Side-chain replacements in a nanobody designed against an Aha1-like domain

The target was an Activator of Hsp90 ATPase homologue 1/2-like C-terminal domain-containing protein from Propionibacteriaceae.

Target sequence: MDAVVEETAETKSVKVTHKVAKPLEKVWAALMQPNGQEPLLGKGGQLGSKGVDWASTDGPHGVTRSFHPMEQIRFSWHEAEGAPRSLVDLQMKPVDGGTELHLTHELIEDGYAPESLTERWETALRKLDDQA

Starting nanobody (both chains numbered sequentially, without an antibody scheme): QVQLVESGGGLVQPGGSLRLSCAASGFTSSILVMAWFRQAPGKEREGVSWLIIRDGRTTYVDSVKDRFTISRHNANNTVYLQMNMLKPEDTAIYYCAALADVARGGPYVLEYYWGQGTQVTVSS

Co-folded model of the target and the binder:
Amino acid sequence: MDAVVEETAETKSVKVTHKVAKPLEKVWAALMQPNGQEPLLGKGGQLGSKGVDWASTDGPHGVTRSFHPMEQIRFSWHEAEGAPRSLVDLQMKPVDGGTELHLTHELIEDGYAPESLTERWETALRKLDDQA
Amino acid sequence: QVQLVESGGGLVQPGGSLRLSCAASGFTSSILVMAWFRQAPGKEREGVSWLIIRDGRTTYVDSVKDRFTISRHNANNTVYLQMNMLKPEDTAIYYCAALADVARGGPYVLEYYWGQGTQVTVSS
């Protein structure tokens, strides 16, 4: 699992890449099970269709921005009520021997520590791998 | 007005086959995914198979792979689940589900629409 923190003139981002040794179909099926999105969204979290609010019971919430089955999901992310807005993008790409997960978390407003979010997303992708 | 109607459930012996149907109607926006879920006695509802409407890709959980086939009728929103080599462990209520894209910015909120369910019982 590889992770980097990037900073441009405009924003900071966290990028985490993880290869799952399972085909894309299994990764997607796991995400679509009841509670299968909790590693990404927190307890009870589930994305709706584009433009729909989502929320967890442990703080994180946001809005679904894109939902492309077996390709890409994108959502805004607030760590808790009143927290700065950010944007999470997860892309899923079939590769030899499995599926590559590319997560990018853009910290478009000040107030987040990239290092703690790196650990969060590494843990999230490991949990997705375990449940696929 | 949105409606999903399942049919085709029943009692079958192990090794037998059943074909479930689901007719979807009343959707005002595009359906993104048609799916089959099931709920066995004493267990949580689980997704079994998904069909991506845009490109026809299908996926299955491991327990039904190579035994179940999800498909759709040409040019309409009817989907099928062909279930072969049925096992007692496949006994469940089977639900059709649709994930549809909703009107932007309205009060209308969608995740999945659900049918009423159809019972499948595999028993000798």

All structures and outcomes below were computational predictions, and none was measured in the laboratory.

The first variant carried T58N+Y112F and was predicted to bind the target less readily than the starting sequence. Binder T58 in CDR2 had only grazed target E25, while Y112 in CDR3 had rested against target M32. The variant could not be placed reliably on the target, and neither the loss of a branched side chain nor that of the tyrosine hydroxyl could be singled out. The starting design remained the parent sequence.

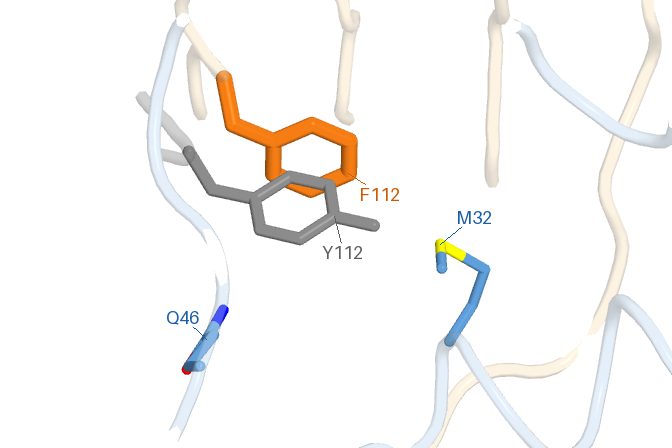
Y112F near target M32 and Q46, with the old side chain in gray, the new one in orange and target residues in blue. The close-ups each come from a single predicted structure, whose polar contacts are dashed; the description keeps to bonds found in a majority of the models.

Modelling of I52V+R57K indicated impaired binding. In CDR2, I52 had lain against target P69 and M70, and R57 had touched M70, hydrogen-bonded to the P69 backbone and formed a salt bridge with E71. Valine is shorter than isoleucine, and lysine keeps the charge of arginine but offers fewer hydrogen-bonding directions. Either might have loosened this patch, although no dependable pose emerged to show it.

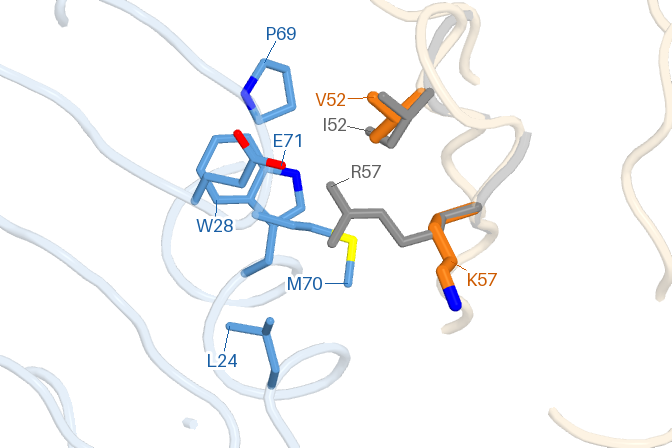
I52V+R57K laid onto the parent pose, near target P69, M70 and E71.

Variant L32F+V33M was classed as affinity-lowering in the predictions. These CDR1 residues had made a light contact with target F67 and a closer one with target P69, respectively. Both replacements added bulk and may have crowded the interface, but the binding mode was too uncertain to confirm a clash.

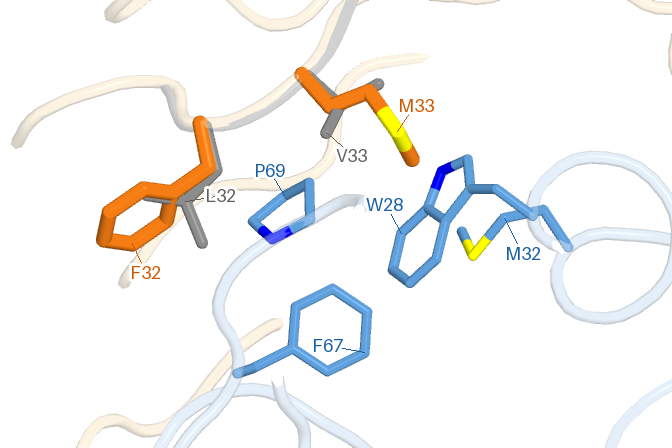
L32F+V33M laid onto the parent pose, near target M32, F67 and P69.

With W50S+Y112A, the binder was expected to bind less tightly. Its W50 in CDR2 had covered A29 and M32 on a target helix, and its Y112 had also met M32. Removing both aromatic rings plausibly stripped away much of the nonpolar cover of that methionine, and no well-defined complex was obtained.

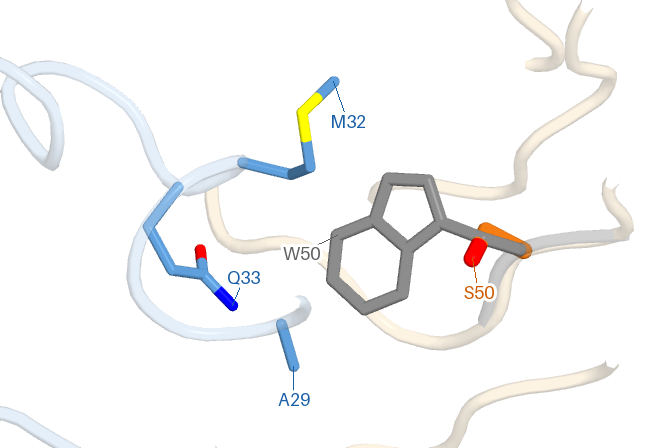
W50S laid onto the parent pose, near target A29, M32 and Q33.

Given R57G+V109F, the binder was predicted to bind worse. Glycine could supply neither the salt bridge from binder R57 to target E71 nor its contacts with P69 and M70. In CDR3, phenylalanine added a large ring where V109 had just brushed target V52. The pose became uncertain, and the two effects could not be separated.

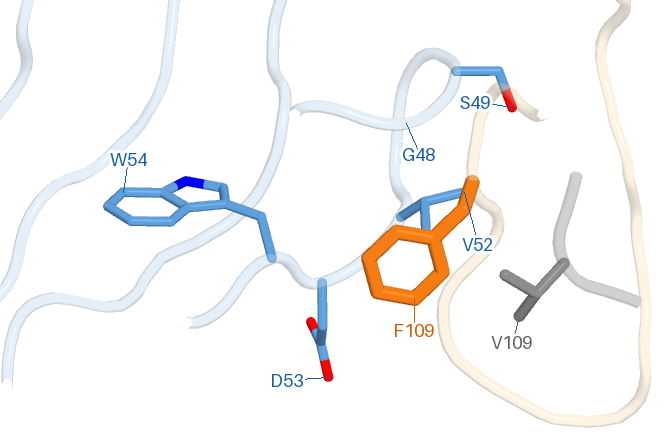
V109F laid onto the parent pose, near target S49, V52 and D53.

The T59E+A100T variant was predicted to bind less readily. Binder T59 in CDR2 had sat against target E25, so a glutamate there could have brought two negative charges together. A100 in CDR3 had been only marginally in contact with target S49. Repulsion was a reasonable explanation, but it stayed unconfirmed in the absence of a reliable structure.

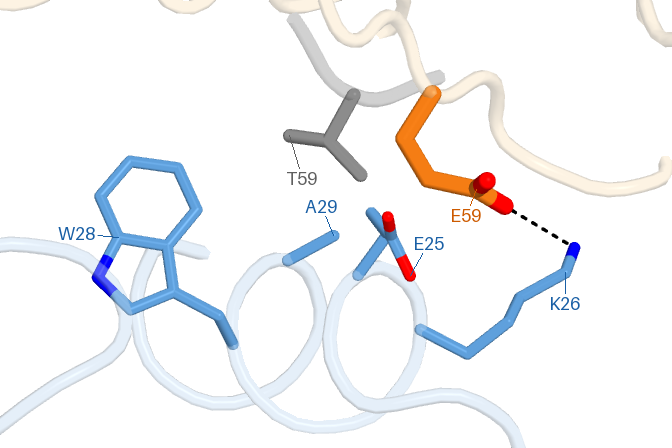
T59E near target E25, K26 and A29.

For T59N alone, the model indicated impaired binding. Asparagine replaced the hydroxyl and methyl group beside target E25 with a neutral amide, and the binder no longer settled into a clear orientation. Charge repulsion could not account for this, and the contacts offered no firm explanation. The parent sequence was still the starting design.

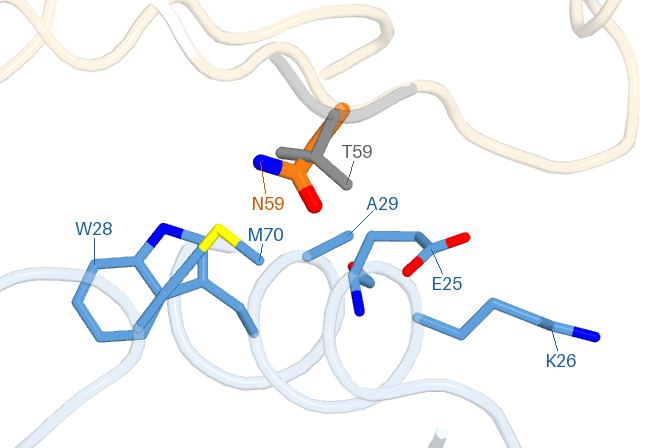
T59N near target E25, W28 and M70.

Variant Y108L+L110S was computed to be affinity-enhancing. In CDR3, Y108 had made no persistent contact, whereas L108 rested on target V52, a suitable nonpolar partner. L110 had shared a backbone hydrogen bond with target S49, while S110 only skimmed target residues Q46 to S49 and V52.

The binder also shifted. Its L32 now lay against target G48 and F67, and its V33 moved from target P69 to M32. The contact of binder I52 with target M70 and the salt bridge from binder R54 to target E71 were lost. The gain may have come from this reseating as a whole, and both replacements were carried into the new parent sequence.

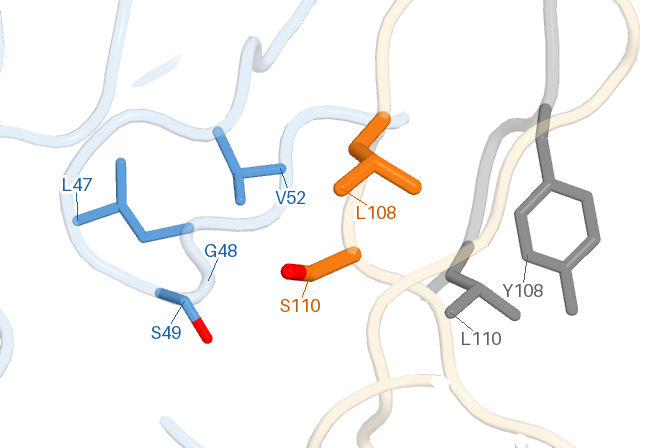
Y108L+L110S with the old binder laid onto the new pose, near target L47, G48, S49 and V52.

With L32V+P107A, the binder was expected to bind much less tightly than this parent. Binder L32 now spanned target G48, S49 and F67, which the shorter valine might not have reached. P107 had scarcely met target D53, but its ring could have helped to shape CDR3. No trustworthy pose was available to distinguish these possibilities.

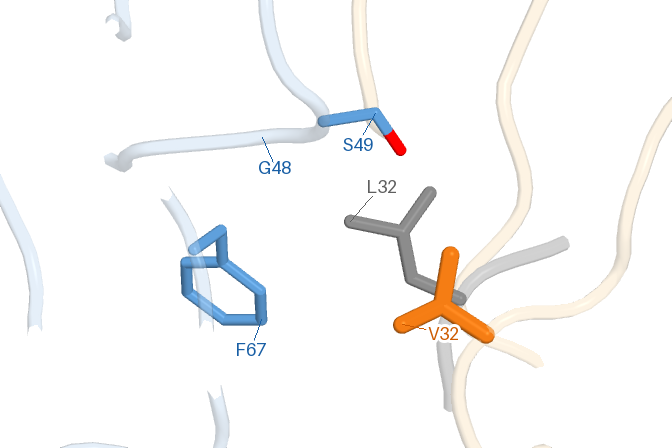
L32V near target G48, S49 and F67.

Given L99D, the binder was predicted to bind far worse. L99 in CDR3 had leaned on target Q46, close to the nonpolar M32 and F67. A short, charged side chain would be costly to bury in such surroundings, which may explain why the complex was no longer predicted with confidence.

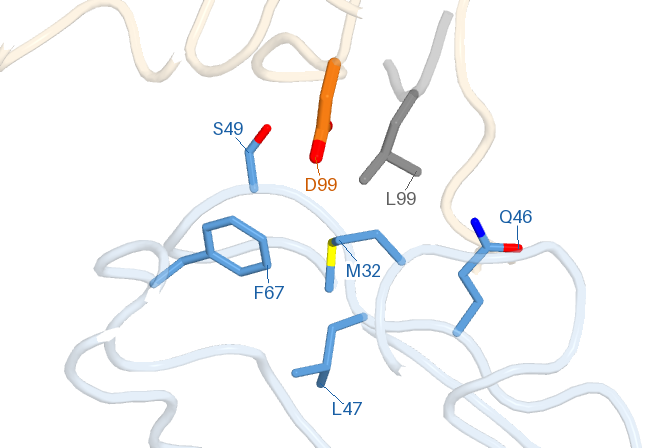
L99D near target M32, Q46, L47 and F67.

The R57G+D101Y variant was predicted to bind far less readily, and its placement was unresolved. Binder R57 had held the target P69 backbone and E71, while D101 in CDR3 had hydrogen-bonded to target S49. Polar anchors were thus removed from two separate loops, although their individual importance remained unknown.

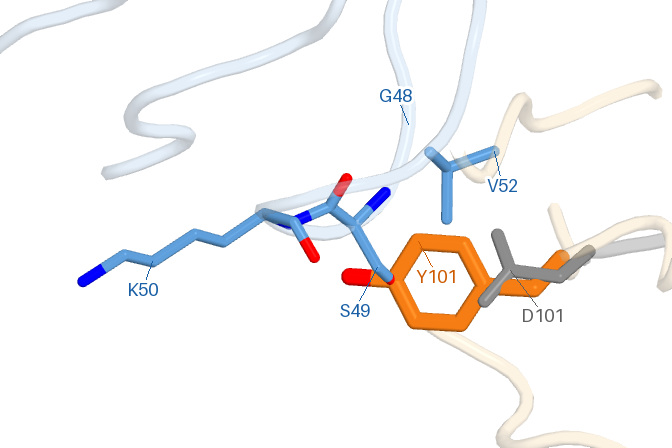
D101Y laid onto the parent pose, near target G48, S49 and V52.

Modelling of L32V+L99N indicated severely impaired binding, with no convincing pose. The pair shortened the binder side chain facing target G48, S49 and F67 and made the one facing target Q46 smaller and polar. The result fitted a need for substantial nonpolar surface here, without isolating either position. The parent sequence was unchanged.

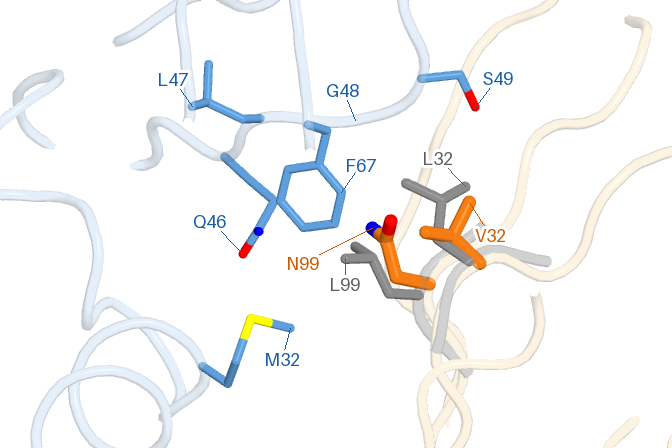
L32V+L99N laid onto the parent pose, near target Q46, G48, S49 and F67.

Variant L99Y was classed as strongly affinity-enhancing in the predictions. Where leucine had rested on target Q46 alone, tyrosine lay against M32, Q46 and L47 and hydrogen-bonded to Q37 and the L47 backbone. The site therefore seemed to suit a ring long enough to cover nonpolar surface and deliver a hydroxyl to polar partners, a combination that aspartate and asparagine lacked. Elsewhere, binder I52 and T59 regained contact with target M70 and E25, respectively, although binder D55 came close to the like-charged target E71. This variant became the parent sequence.

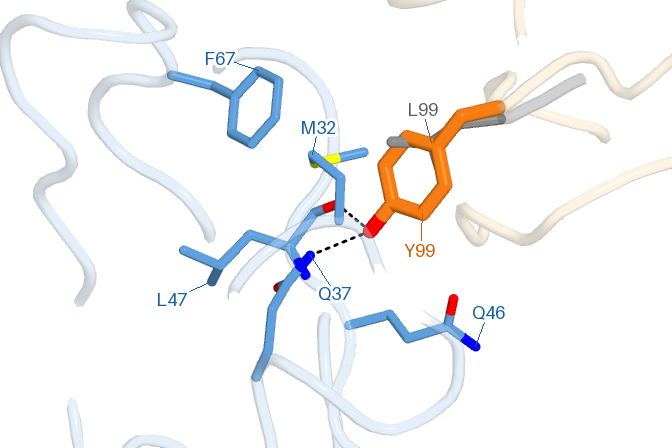
L99Y near target M32, Q37, Q46, L47 and F67.

With Y99W+D101T, the binder was expected to bind much less tightly. Tryptophan was bulkier and lacked the hydroxyl through which Y99 could reach target Q37 and L47. Threonine removed the carboxylate of D101, which had engaged both the side chain and the backbone of target S49. Either loss might have unseated CDR3, and no reliable complex was found.

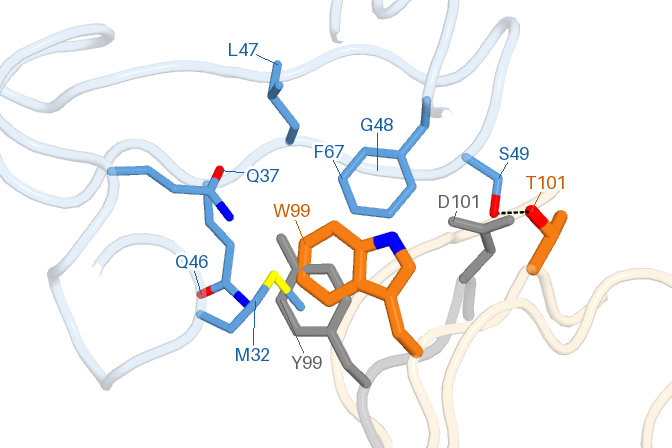
Y99W+D101T near target Q37, Q46, L47 and S49.

Given Y112F alone, the binder was predicted to bind far worse. The ring still touched target M32, but the hydrogen bond from Y112 to the M32 backbone was gone. Binder Y60 and K65 also lost, respectively, a backbone hydrogen bond and a salt bridge to target E25. New contacts from binder D101 to target V52 and from binder S110 to the target G48 backbone apparently did not compensate, nor did the separation of binder D55 from target E71. The hydroxyl may have helped to hold this particular parent against the helix, and Y112 was retained.

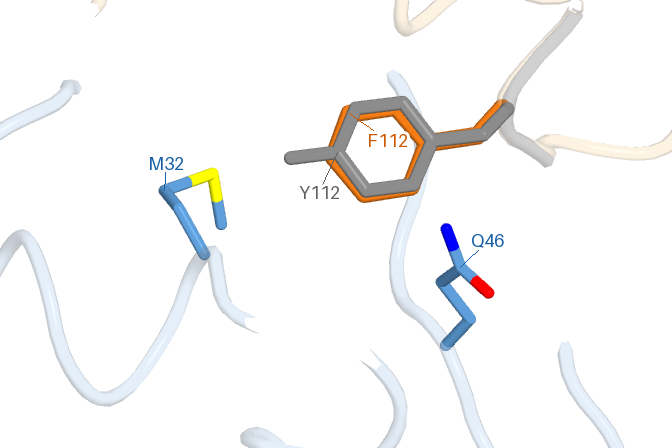
Y112F near target M32 and Q46.

Variant W50K+T59N was predicted to bind far less readily. Binder W50 had spread across target A29, M32 and Q33, and T59 had touched target E25 and M70. A flexible, charged lysine was probably a poor substitute for the broad indole ring, but the pose was indeterminate and a contribution from N59 could not be excluded.

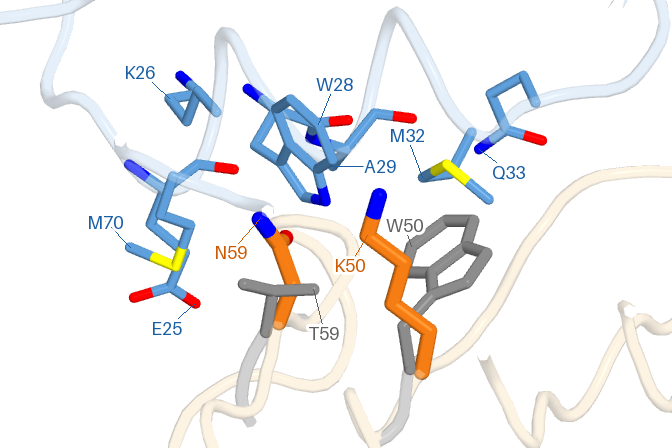
W50K+T59N laid onto the parent pose, near target E25, A29, M32, Q33 and M70.

For T59N+S110P, the model indicated improved binding. N59 kept the contacts with target E25 and M70 and added a hydrogen bond to the E25 backbone. P110 fitted against target Q46, L47, G48 and V52, which serine had only skimmed, and may also have stiffened CDR3. Binder R54 gained a hydrogen bond to target H68, while binder R57 lost its bond to the target P69 backbone, and binder Y60 and K65 released target E25.

T59N alone had been unfavorable in the starting design, so either proline outweighed it or asparagine suited the shifted pose better. Neither was tested alone in this background, and both entered the parent sequence.

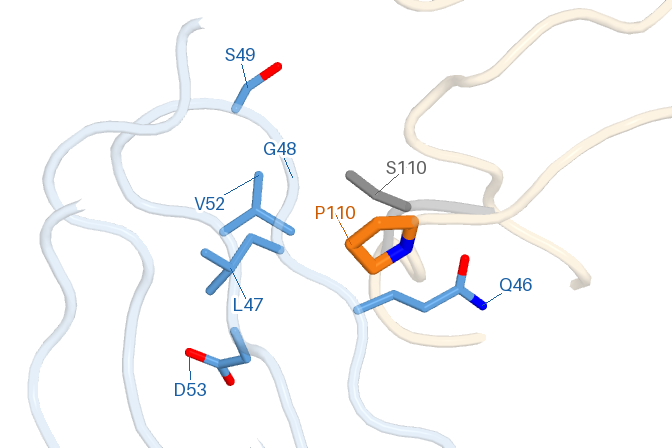
S110P near target Q46, L47, G48 and V52.

Variant Y112F, made on this parent, was computed to be roughly affinity-preserving. Phenylalanine again kept the contact with target M32 and gave up the hydrogen bond to its backbone. This time binder W50 formed a hydrogen bond to that backbone, while binder Y99 lost contact with target F67. The substitute bond, or firmer support from N59 and P110, may have made the hydroxyl dispensable. With no clear gain, the parent sequence kept Y112.

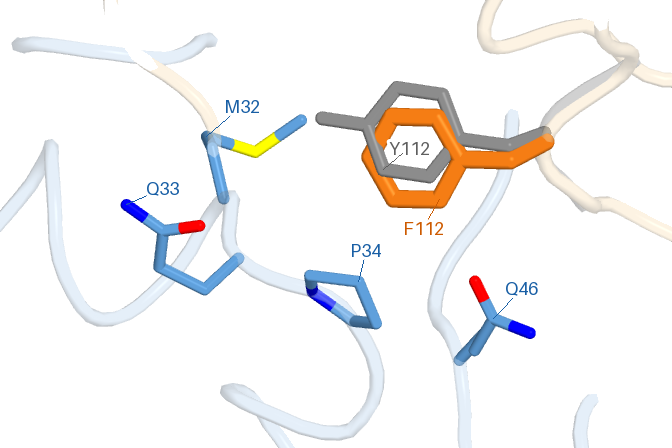
Y112F near target M32, Q33, P34 and Q46.

The best design overall carried T59N+L99Y+Y108L+L110P relative to the start. It had a confidently modelled interface and was predicted to bind far better than the starting nanobody.

Final sequence: QVQLVESGGGLVQPGGSLRLSCAASGFTSSILVMAWFRQAPGKEREGVSWLIIRDGRTNYVDSVKDRFTISRHNANNTVYLQMNMLKPEDTAIYYCAAYADVARGGPLVPEYYWGQGTQVTVSS

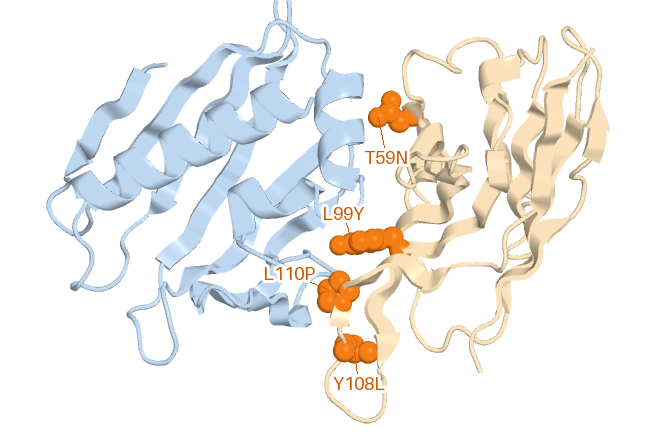
The final complex, with the target in pale blue, the binder in pale orange and side chains that differ from the start as orange spheres.

Taken together, the predictions favored nonpolar cover of target M32 by binder V33, W50, Y99 and Y112. Tyrosine at position 99 had the clearest individual support, apparently because it combined ring contacts with hydrogen bonds to target Q37 and the L47 backbone. Along the target's Q46 to V52 stretch, the preferred design used leucines at 32 and 108, proline at 110 and an aspartate at 101 to engage S49. At target P69, M70 and E71, it used the nonpolar I52 and the basic R54 and R57. Framework residues F37, G47 and D62, none of them varied, met target P34, Q33 and K26, respectively.

The predictions argued most directly against aspartate at binder position 99. Variants that removed the W50 ring, replaced L32, R57 or D101, or placed glutamate at 59 beside target E25 also fared worse, although each carried a second replacement. Asparagine at 59 was favored only together with P110, and tyrosine was the safer choice at 112, where the predicted value of its hydroxyl depended on the rest of the interface.